User: A binder has to shield this site's aromatic and aliphatic side chains from water while accommodating the threonines and acidic residues among them. The target is a bacterial HicB family protein.

Target sequence: MSKTNLITYKGYIGEISFDKDSKIFYGHVVNTKDTITFQSENAKELEKEFQVSVDTYLDFCKELGELPEKPYSGRFVLRLSPDAHRSVALAAQAANQTLNKWAAQHLIQKAEQELQGLN

Starting minibinder, 87 residues: MKVFVKLKPEEDGEEILVILVKVKGEIFEFALGLKELTKEEKEKKFDKIEEIFRDFLSSEKEVEKLMRRIKRQVFFNYIFFKRRLKQ

Predicted structure:
Amino acid sequence: MSKTNLITYKGYIGEISFDKDSKIFYGHVVNTKDTITFQSENAKELEKEFQVSVDTYLDFCKELGELPEKPYSGRFVLRLSPDAHRSVALAAQAANQTLNKWAAQHLIQKAEQELQGLN
Amino acid sequence: MKVFVKLKPEEDGEEILVILVKVKGEIFEFALGLKELTKEEKEKKFDKIEEIFRDFLSSEKEVEKLMRRIKRQVFFNYIFFKRRLKQ
């Protein structure tokens, strides 16, 4: 898990390499299908170039009315009060579902409902 | 000025490079095929792109800077594409 050539910005993960032929440091985002690349002759400036490339990608998505690809892992931490946790767990049990399955389906349903309302 | 280059699949499964340029508040989009271009065809496409910006921008220095950035982004996207094929 420890990779010394990875950097992160706004949820995007950049992998850094060195091209021996051109003597340029370069990188690309590993957690998107869209190709987001960055490069610099100066290693000290490479992280800044990474950030600029991500911001440029996001700006173009906004200008074109397209949703940017964000590589969500499918995992996040949900923090609930003890009472709320109990209520959710009991609701899932009543529905004969695991807590994760119950919560995931309801989060997805609510998200889709709200996105449809925004159009 | 901002330049972004990405790979985009076509319906036939072939991939193309899409070049997006924002300069002086305007957005330009160009496409460059990866498999079908000879060296001469690639140069002609860059010459056409450069001519468009020569007409749009009043400064030869700005055109040169923009074309250098475009060619550099295309080069590194092409390298990334070739490395992905080896995997």

How are changes to the binder judged?

Reply: Each trial is compared with the baseline, the best design so far. Every structure and binding verdict here comes from computation, not experiment. The first baseline is the starting design, which has no reliable predicted placement on the target.

User: Is F75K with N77W deleterious to binding?

Reply: No, it is predicted to be advantageous, and both changes enter the baseline. The binder now takes a defined position, with W77 on its second helix resting against target T35. K75, on the same helix, makes no lasting target contact. The broad indole may supply packing that asparagine cannot, but neither change is tested alone.

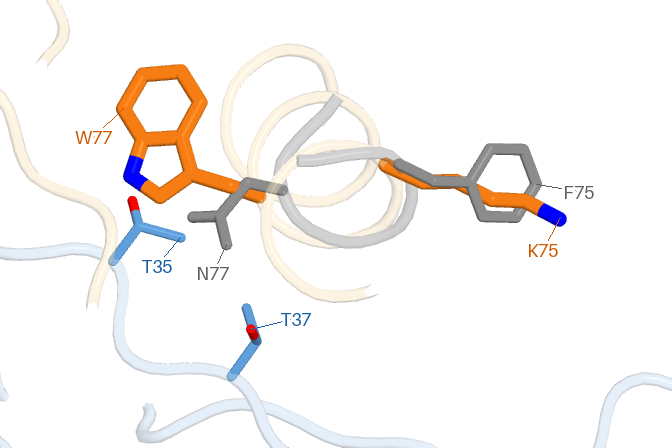
N77W and F75K near target T35 and T37, with old side chains gray, new ones orange and target residues blue. Each close-up shows one of several predicted models, with close polar atoms joined by dashes; some don't hold up in repeat predictions, and the text doesn't count them.

User: Briefly: K2L with L20I, and binding?

Reply: Greatly impaired in the prediction, so the baseline stays. K2, on the binder's first strand, touches target T56 and forms a salt bridge with target D59; L20, on its second, meets target F60. The variant has no dependable placement, possibly because leucine cannot pair with the acid.

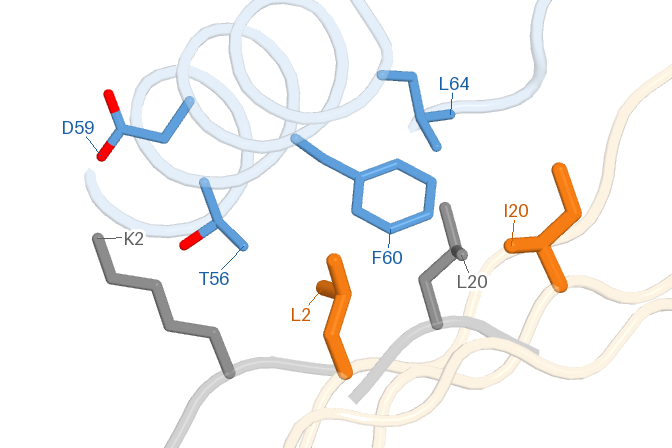
K2L and L20I beside target T56, D59, F60 and L64.

User: Your verdict on K2S with L20A: help, hindrance or neither?

Reply: A large predicted hindrance, and it is dropped. The binder's position becomes uncertain. Serine lacks the charge for target D59, and alanine offers little surface to target F60; either loss could matter.

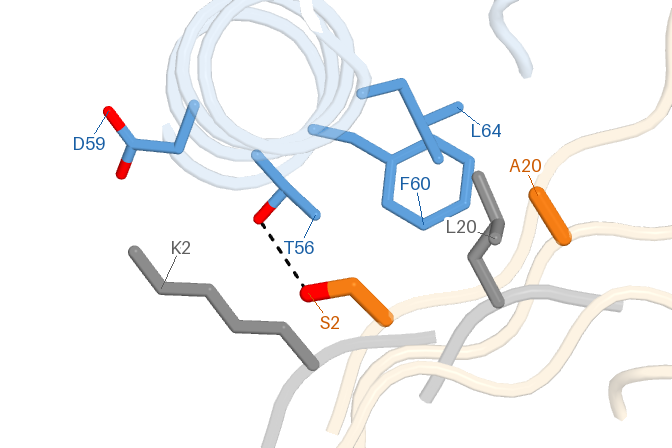
K2S and L20A beside target T56, D59, F60 and L64.

User: Is I27V with F80L deleterious?

Reply: Yes, strongly so as modelled, and the baseline holds. I27, on the binder's third strand, leans on target E63, while F80, on its second helix, covers target Y26, G27, H28 and T37. Both side chains shrink, but without a trustworthy complex the cause is unclear.

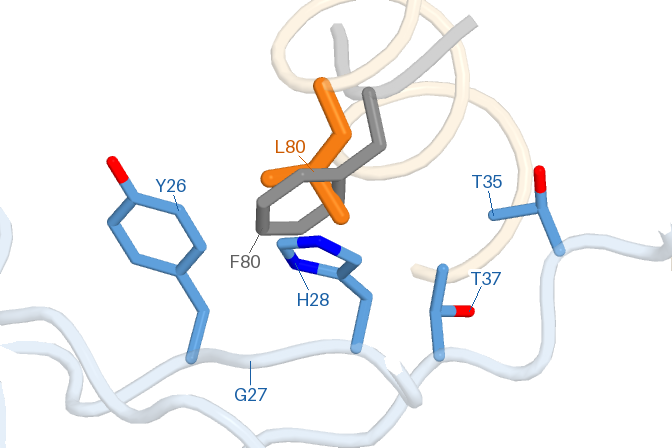
F80L among target Y26, G27, H28, T35 and T37.

User: In short, what do L20V and F80I do to binding?

Reply: They are predicted to impair it severely and are not kept. Smaller, beta-branched residues replace those facing target F60 and the patch around target Y26. No clear binding mode remains, and the blame cannot be divided.

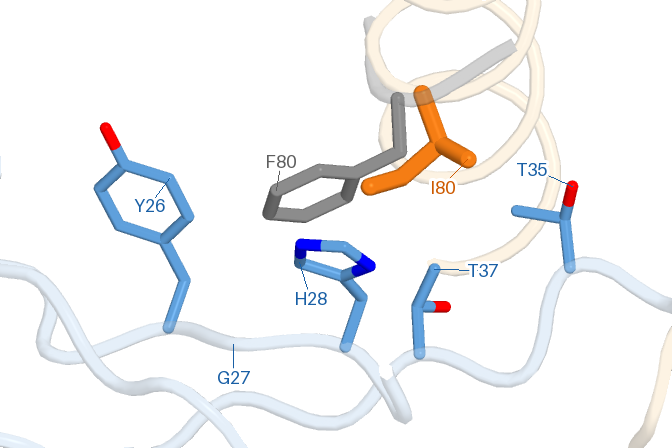
F80I, overlaid on the baseline's pose, near target Y26, H28 and T37.

User: Would F4L with F80R help, hinder or do neither?

Reply: Hinder, by the prediction, so the baseline stands. F4, on the binder's first strand, nestles against target I36, Y57 and F60, a nonpolar patch suited to a ring. The variant cannot be placed reliably, perhaps from losing that ring, perhaps from the cost of burying a charge at binder position 80.

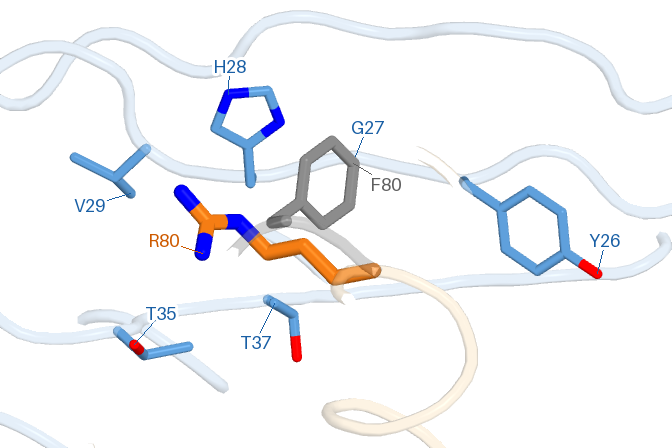
F80R near target Y26, H28, V29, T35 and T37.

User: Does V21A with R83K harm binding?

Reply: Yes, it is expected to, and it is set aside. V21, on the binder's second strand, only grazes target F60; R83, on its second helix, hydrogen-bonds to target Y26. The variant's placement is doubtful. Lysine may miss arginine's bond, or alanine may loosen the binder's own fold.

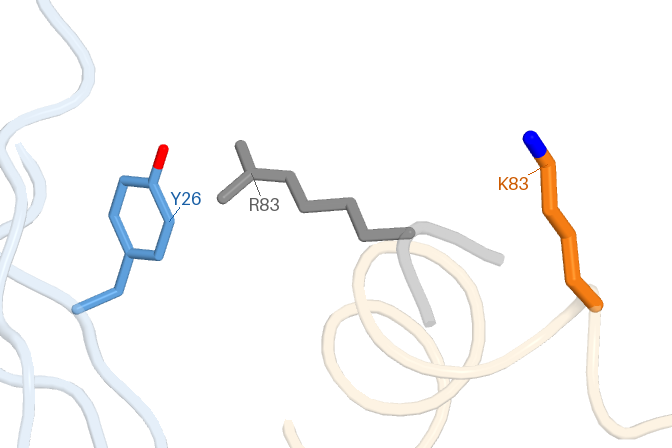
R83K, overlaid on the baseline's pose, with target Y26.

User: Briefly: L20Y with R72L?

Reply: Little predicted effect, so the baseline stays. Binder Y20 still meets target F60 and also reaches target L64. On the second helix, R72 touches target Q39 and pairs with target E41; L72 instead lies against target I24 and Q39, while binder R68 takes over the salt bridge. Binder F4 loses target I36, and binder F76 loses target T37, so gains and losses may cancel.

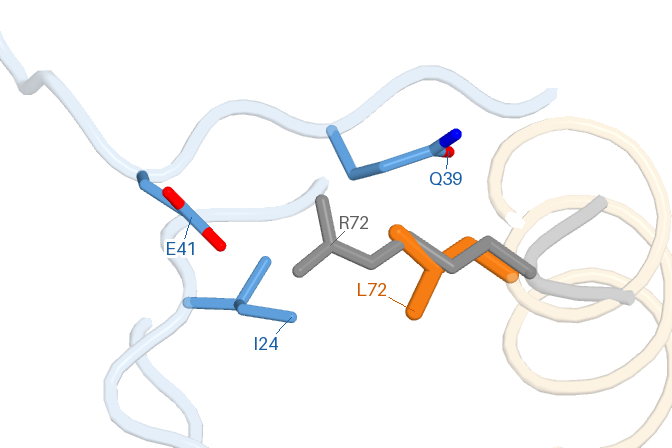
R72L beside target I24, Q39 and E41.

User: How do you judge K2S with R72Y: help, hindrance or neither?

Reply: A major hindrance in the model, and it is discarded. The charges pairing with target D59 and E41 both go, and no convincing complex forms. Since the previous trial tolerates losing binder R72, suspicion falls on losing K2 or on tyrosine's bulk.

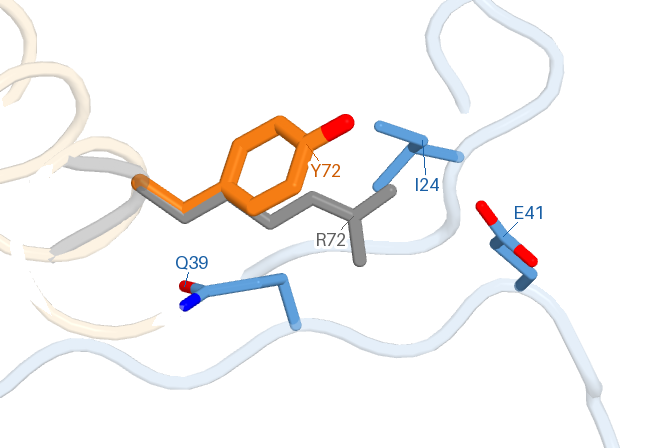
R72Y, overlaid on the baseline's pose, near target I24, Q39 and E41.

User: Is F76M with W77L deleterious?

Reply: Yes, predicted binding worsens, and the baseline holds. On the binder's second helix, F76 spans target I24, Y26, T37 and Q39, and W77 covers target T35. The variant has no settled position, suggesting that aliphatic chains cover these strands less well than broad rings.

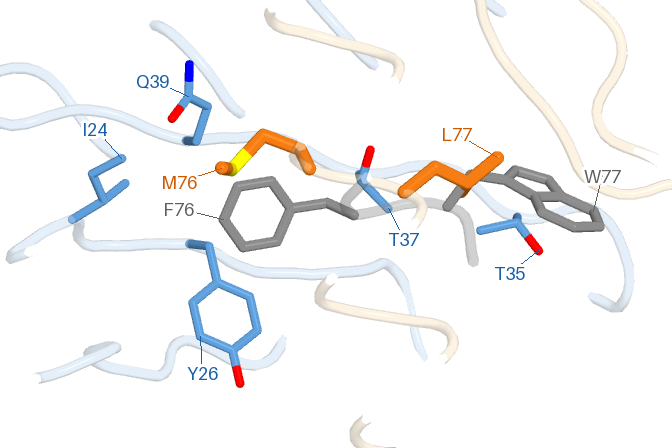
F76M and W77L against target I24, Y26, T35, T37 and Q39.

User: In brief, V5I with V21F?

Reply: It sharply impairs computed binding and is not kept. Binder strand residues V5 and V21 merely brush target T35 and F60, respectively, so their contacts do not explain why a reliable placement disappears. Larger residues might crowd the binder's interior.

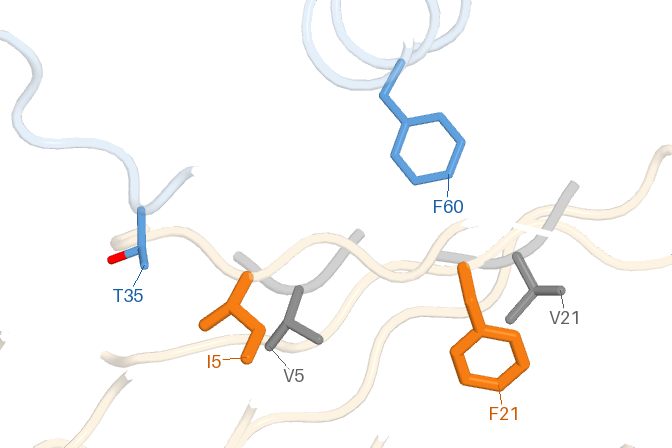
V5I and V21F near target T35 and F60.

User: Is F80L with F81W a help, a hindrance or neither?

Reply: Neither, really, as predicted, so the baseline stays. Binder L80 retains target Y26, H28 and T37 but not G27. Next along the helix, F81 skims target T35, whereas W81 has no steady partner. Binder F76 trades target T37 for D19, binder I79 gains target Y26, and binder R83 bonds to target S17. Position 80 evidently can do without a ring in this setting.

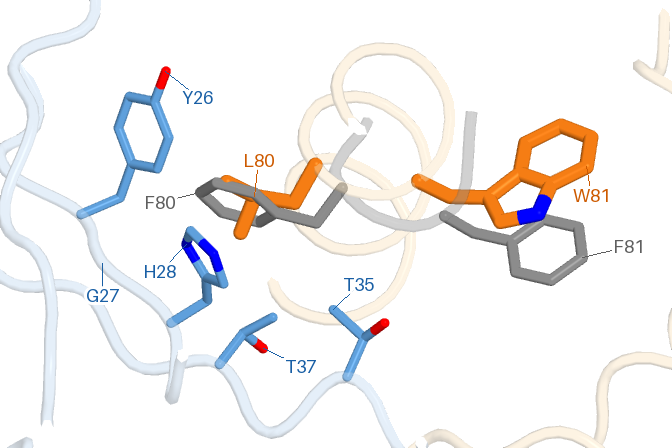
F80L and F81W near target Y26, G27, H28, T35 and T37.

User: Is I27V with F80V deleterious?

Reply: No, it is predicted to be highly advantageous, and both changes join the baseline. Binder V27 still touches target E63. Binder V80 keeps target Y26, H28 and T37, exchanging G27 for T35. Binder W77 gains a hydrogen bond to the target T35 backbone, I79 reaches target Y26, and F76 trades target T37 for D19, although binder R84 loses bonds to the backbone of target V29 and K33.

Compact valine may let the helix seat better. The earlier I27V and F80L variant differs only at position 80, so valine clearly outperforms leucine there in these predictions.

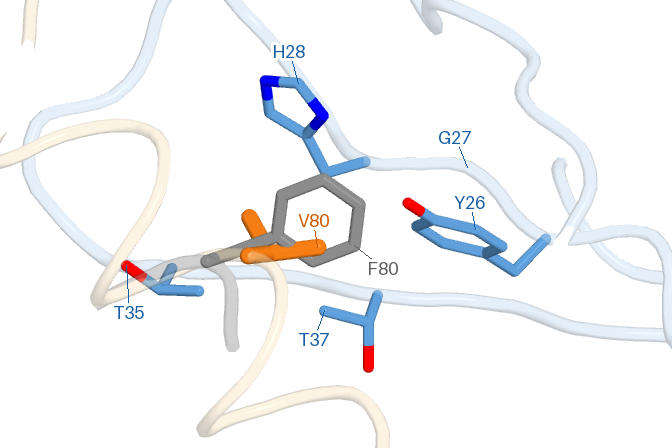
F80V among target Y26, G27, H28, T35 and T37.

User: Briefly: R68K with R72D, and binding?

Reply: Improved, by the prediction, and both are carried forward. On the binder's second helix, R68 has no steady partner, but K68 forms a salt bridge with target E41. Binder D72 gives up arginine's contacts with target E41 and I24 while keeping Q39. The acid may be better served from position 68, though neither change is isolated.

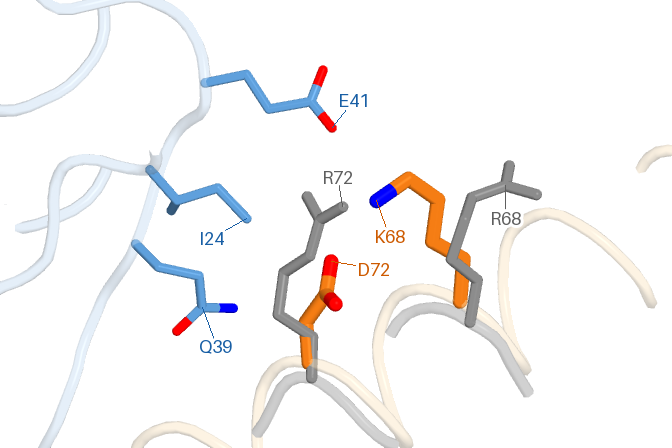
R72D and R68K beside target I24, Q39 and E41.

User: Your verdict on F4L with I79Q?

Reply: A large predicted hindrance, so the baseline stands. Binder L4 keeps target Y57 and F60 but swaps I36 for S53, and polar Q79 loses isoleucine's contact with target Y26. The binder shifts: its V5 backbone hydrogen-bonds to target T37 and its K6 touches target D34, but its K6, K68 and R69 lose salt bridges to target E66, E41 and E49. The original nonpolar contacts may keep those charges aligned.

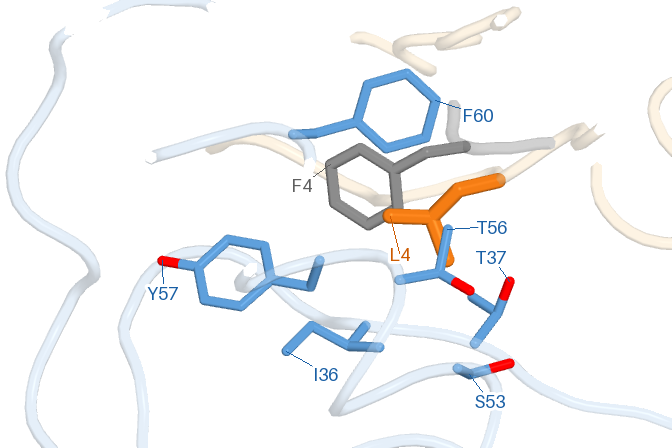
F4L near target I36, S53, Y57 and F60.

User: Is K6Y with W77S harmful to binding?

Reply: Yes, very much so in the model, and it is dropped. On the binder's first strand, Y6 loses lysine's salt bridge to target E66 and finds no steady replacement. Binder S77 hydrogen-bonds to target T37 but gives up tryptophan's packing and backbone bond at target T35. Binder R84 regains its bond to the target V29 backbone, yet these polar gains apparently fall short.

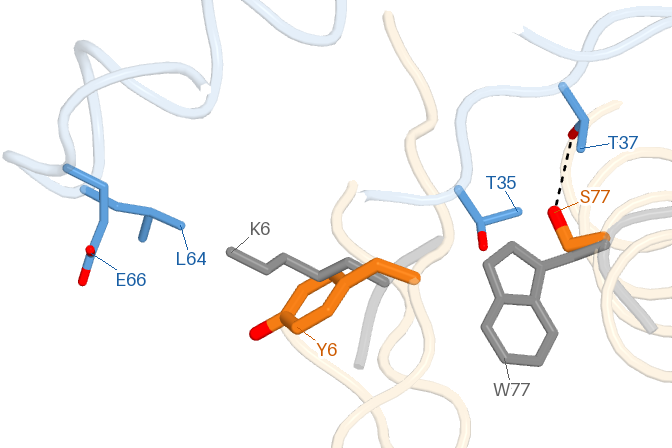
W77S and K6Y with target T35, T37, L64 and E66.

User: In short, K2L with I79V?

Reply: It greatly impairs expected binding, and the baseline stays. Leucine cannot form the salt bridge to target D59, and valine has less reach toward target Y26. Either could explain why the binder loses a credible placement.

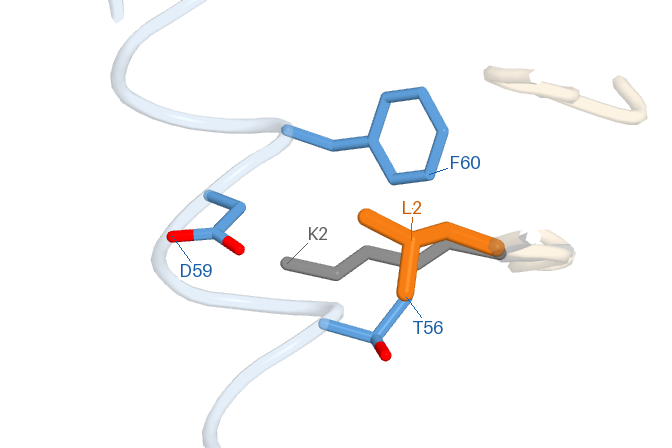
K2L, overlaid on the baseline's pose, near target T56, D59 and F60.

User: Which design comes out best overall?

Reply: The one carrying I27V, R68K, R72D, F75K, N77W and F80V. Its predicted binding is far better than the start's, and its interface is modelled with confidence.

Final sequence: MKVFVKLKPEEDGEEILVILVKVKGEVFEFALGLKELTKEEKEKKFDKIEEIFRDFLSSEKEVEKLMKRIKDQVKFWYIVFKRRLKQ

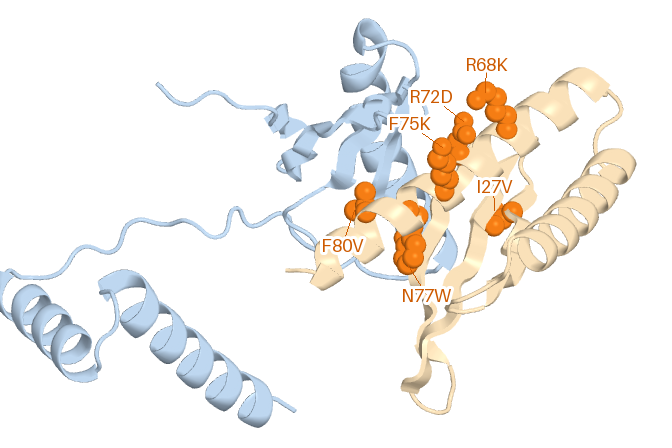
The whole final complex, with the target pale blue, the binder pale orange and side chains that differ from the start as orange spheres.

User: What does this target want from a binder?

Reply: The predictions favor two packed patches bordered by positive charges. On the binder's strands, aromatic F4 meets target I36, Y57 and F60, with nonpolar L20 also against that F60. On its second helix, they favor rings at F76, over target I24 and Y26, and W77, over target T35, with aliphatic I79 and compact V80 around target Y26.

At the border, binder K2, K6, K22, K68 and R69 pair with target D59, E66, E63, E41 and E49, respectively. Hydrogen bonds run from binder Q73 to target Q39, from R83 to target S17, Y26 and H28, and from R84 to target T32, D34 and T35. Binder position 72 need not be positive when position 68 supplies the charge.

The predictions disfavor variants that remove the charge at binder position 2 or 6, strip the rings from 4, 76 or 77, or enlarge 5 and 21 together. Because the changes come in pairs, each warning about a single position remains an inference.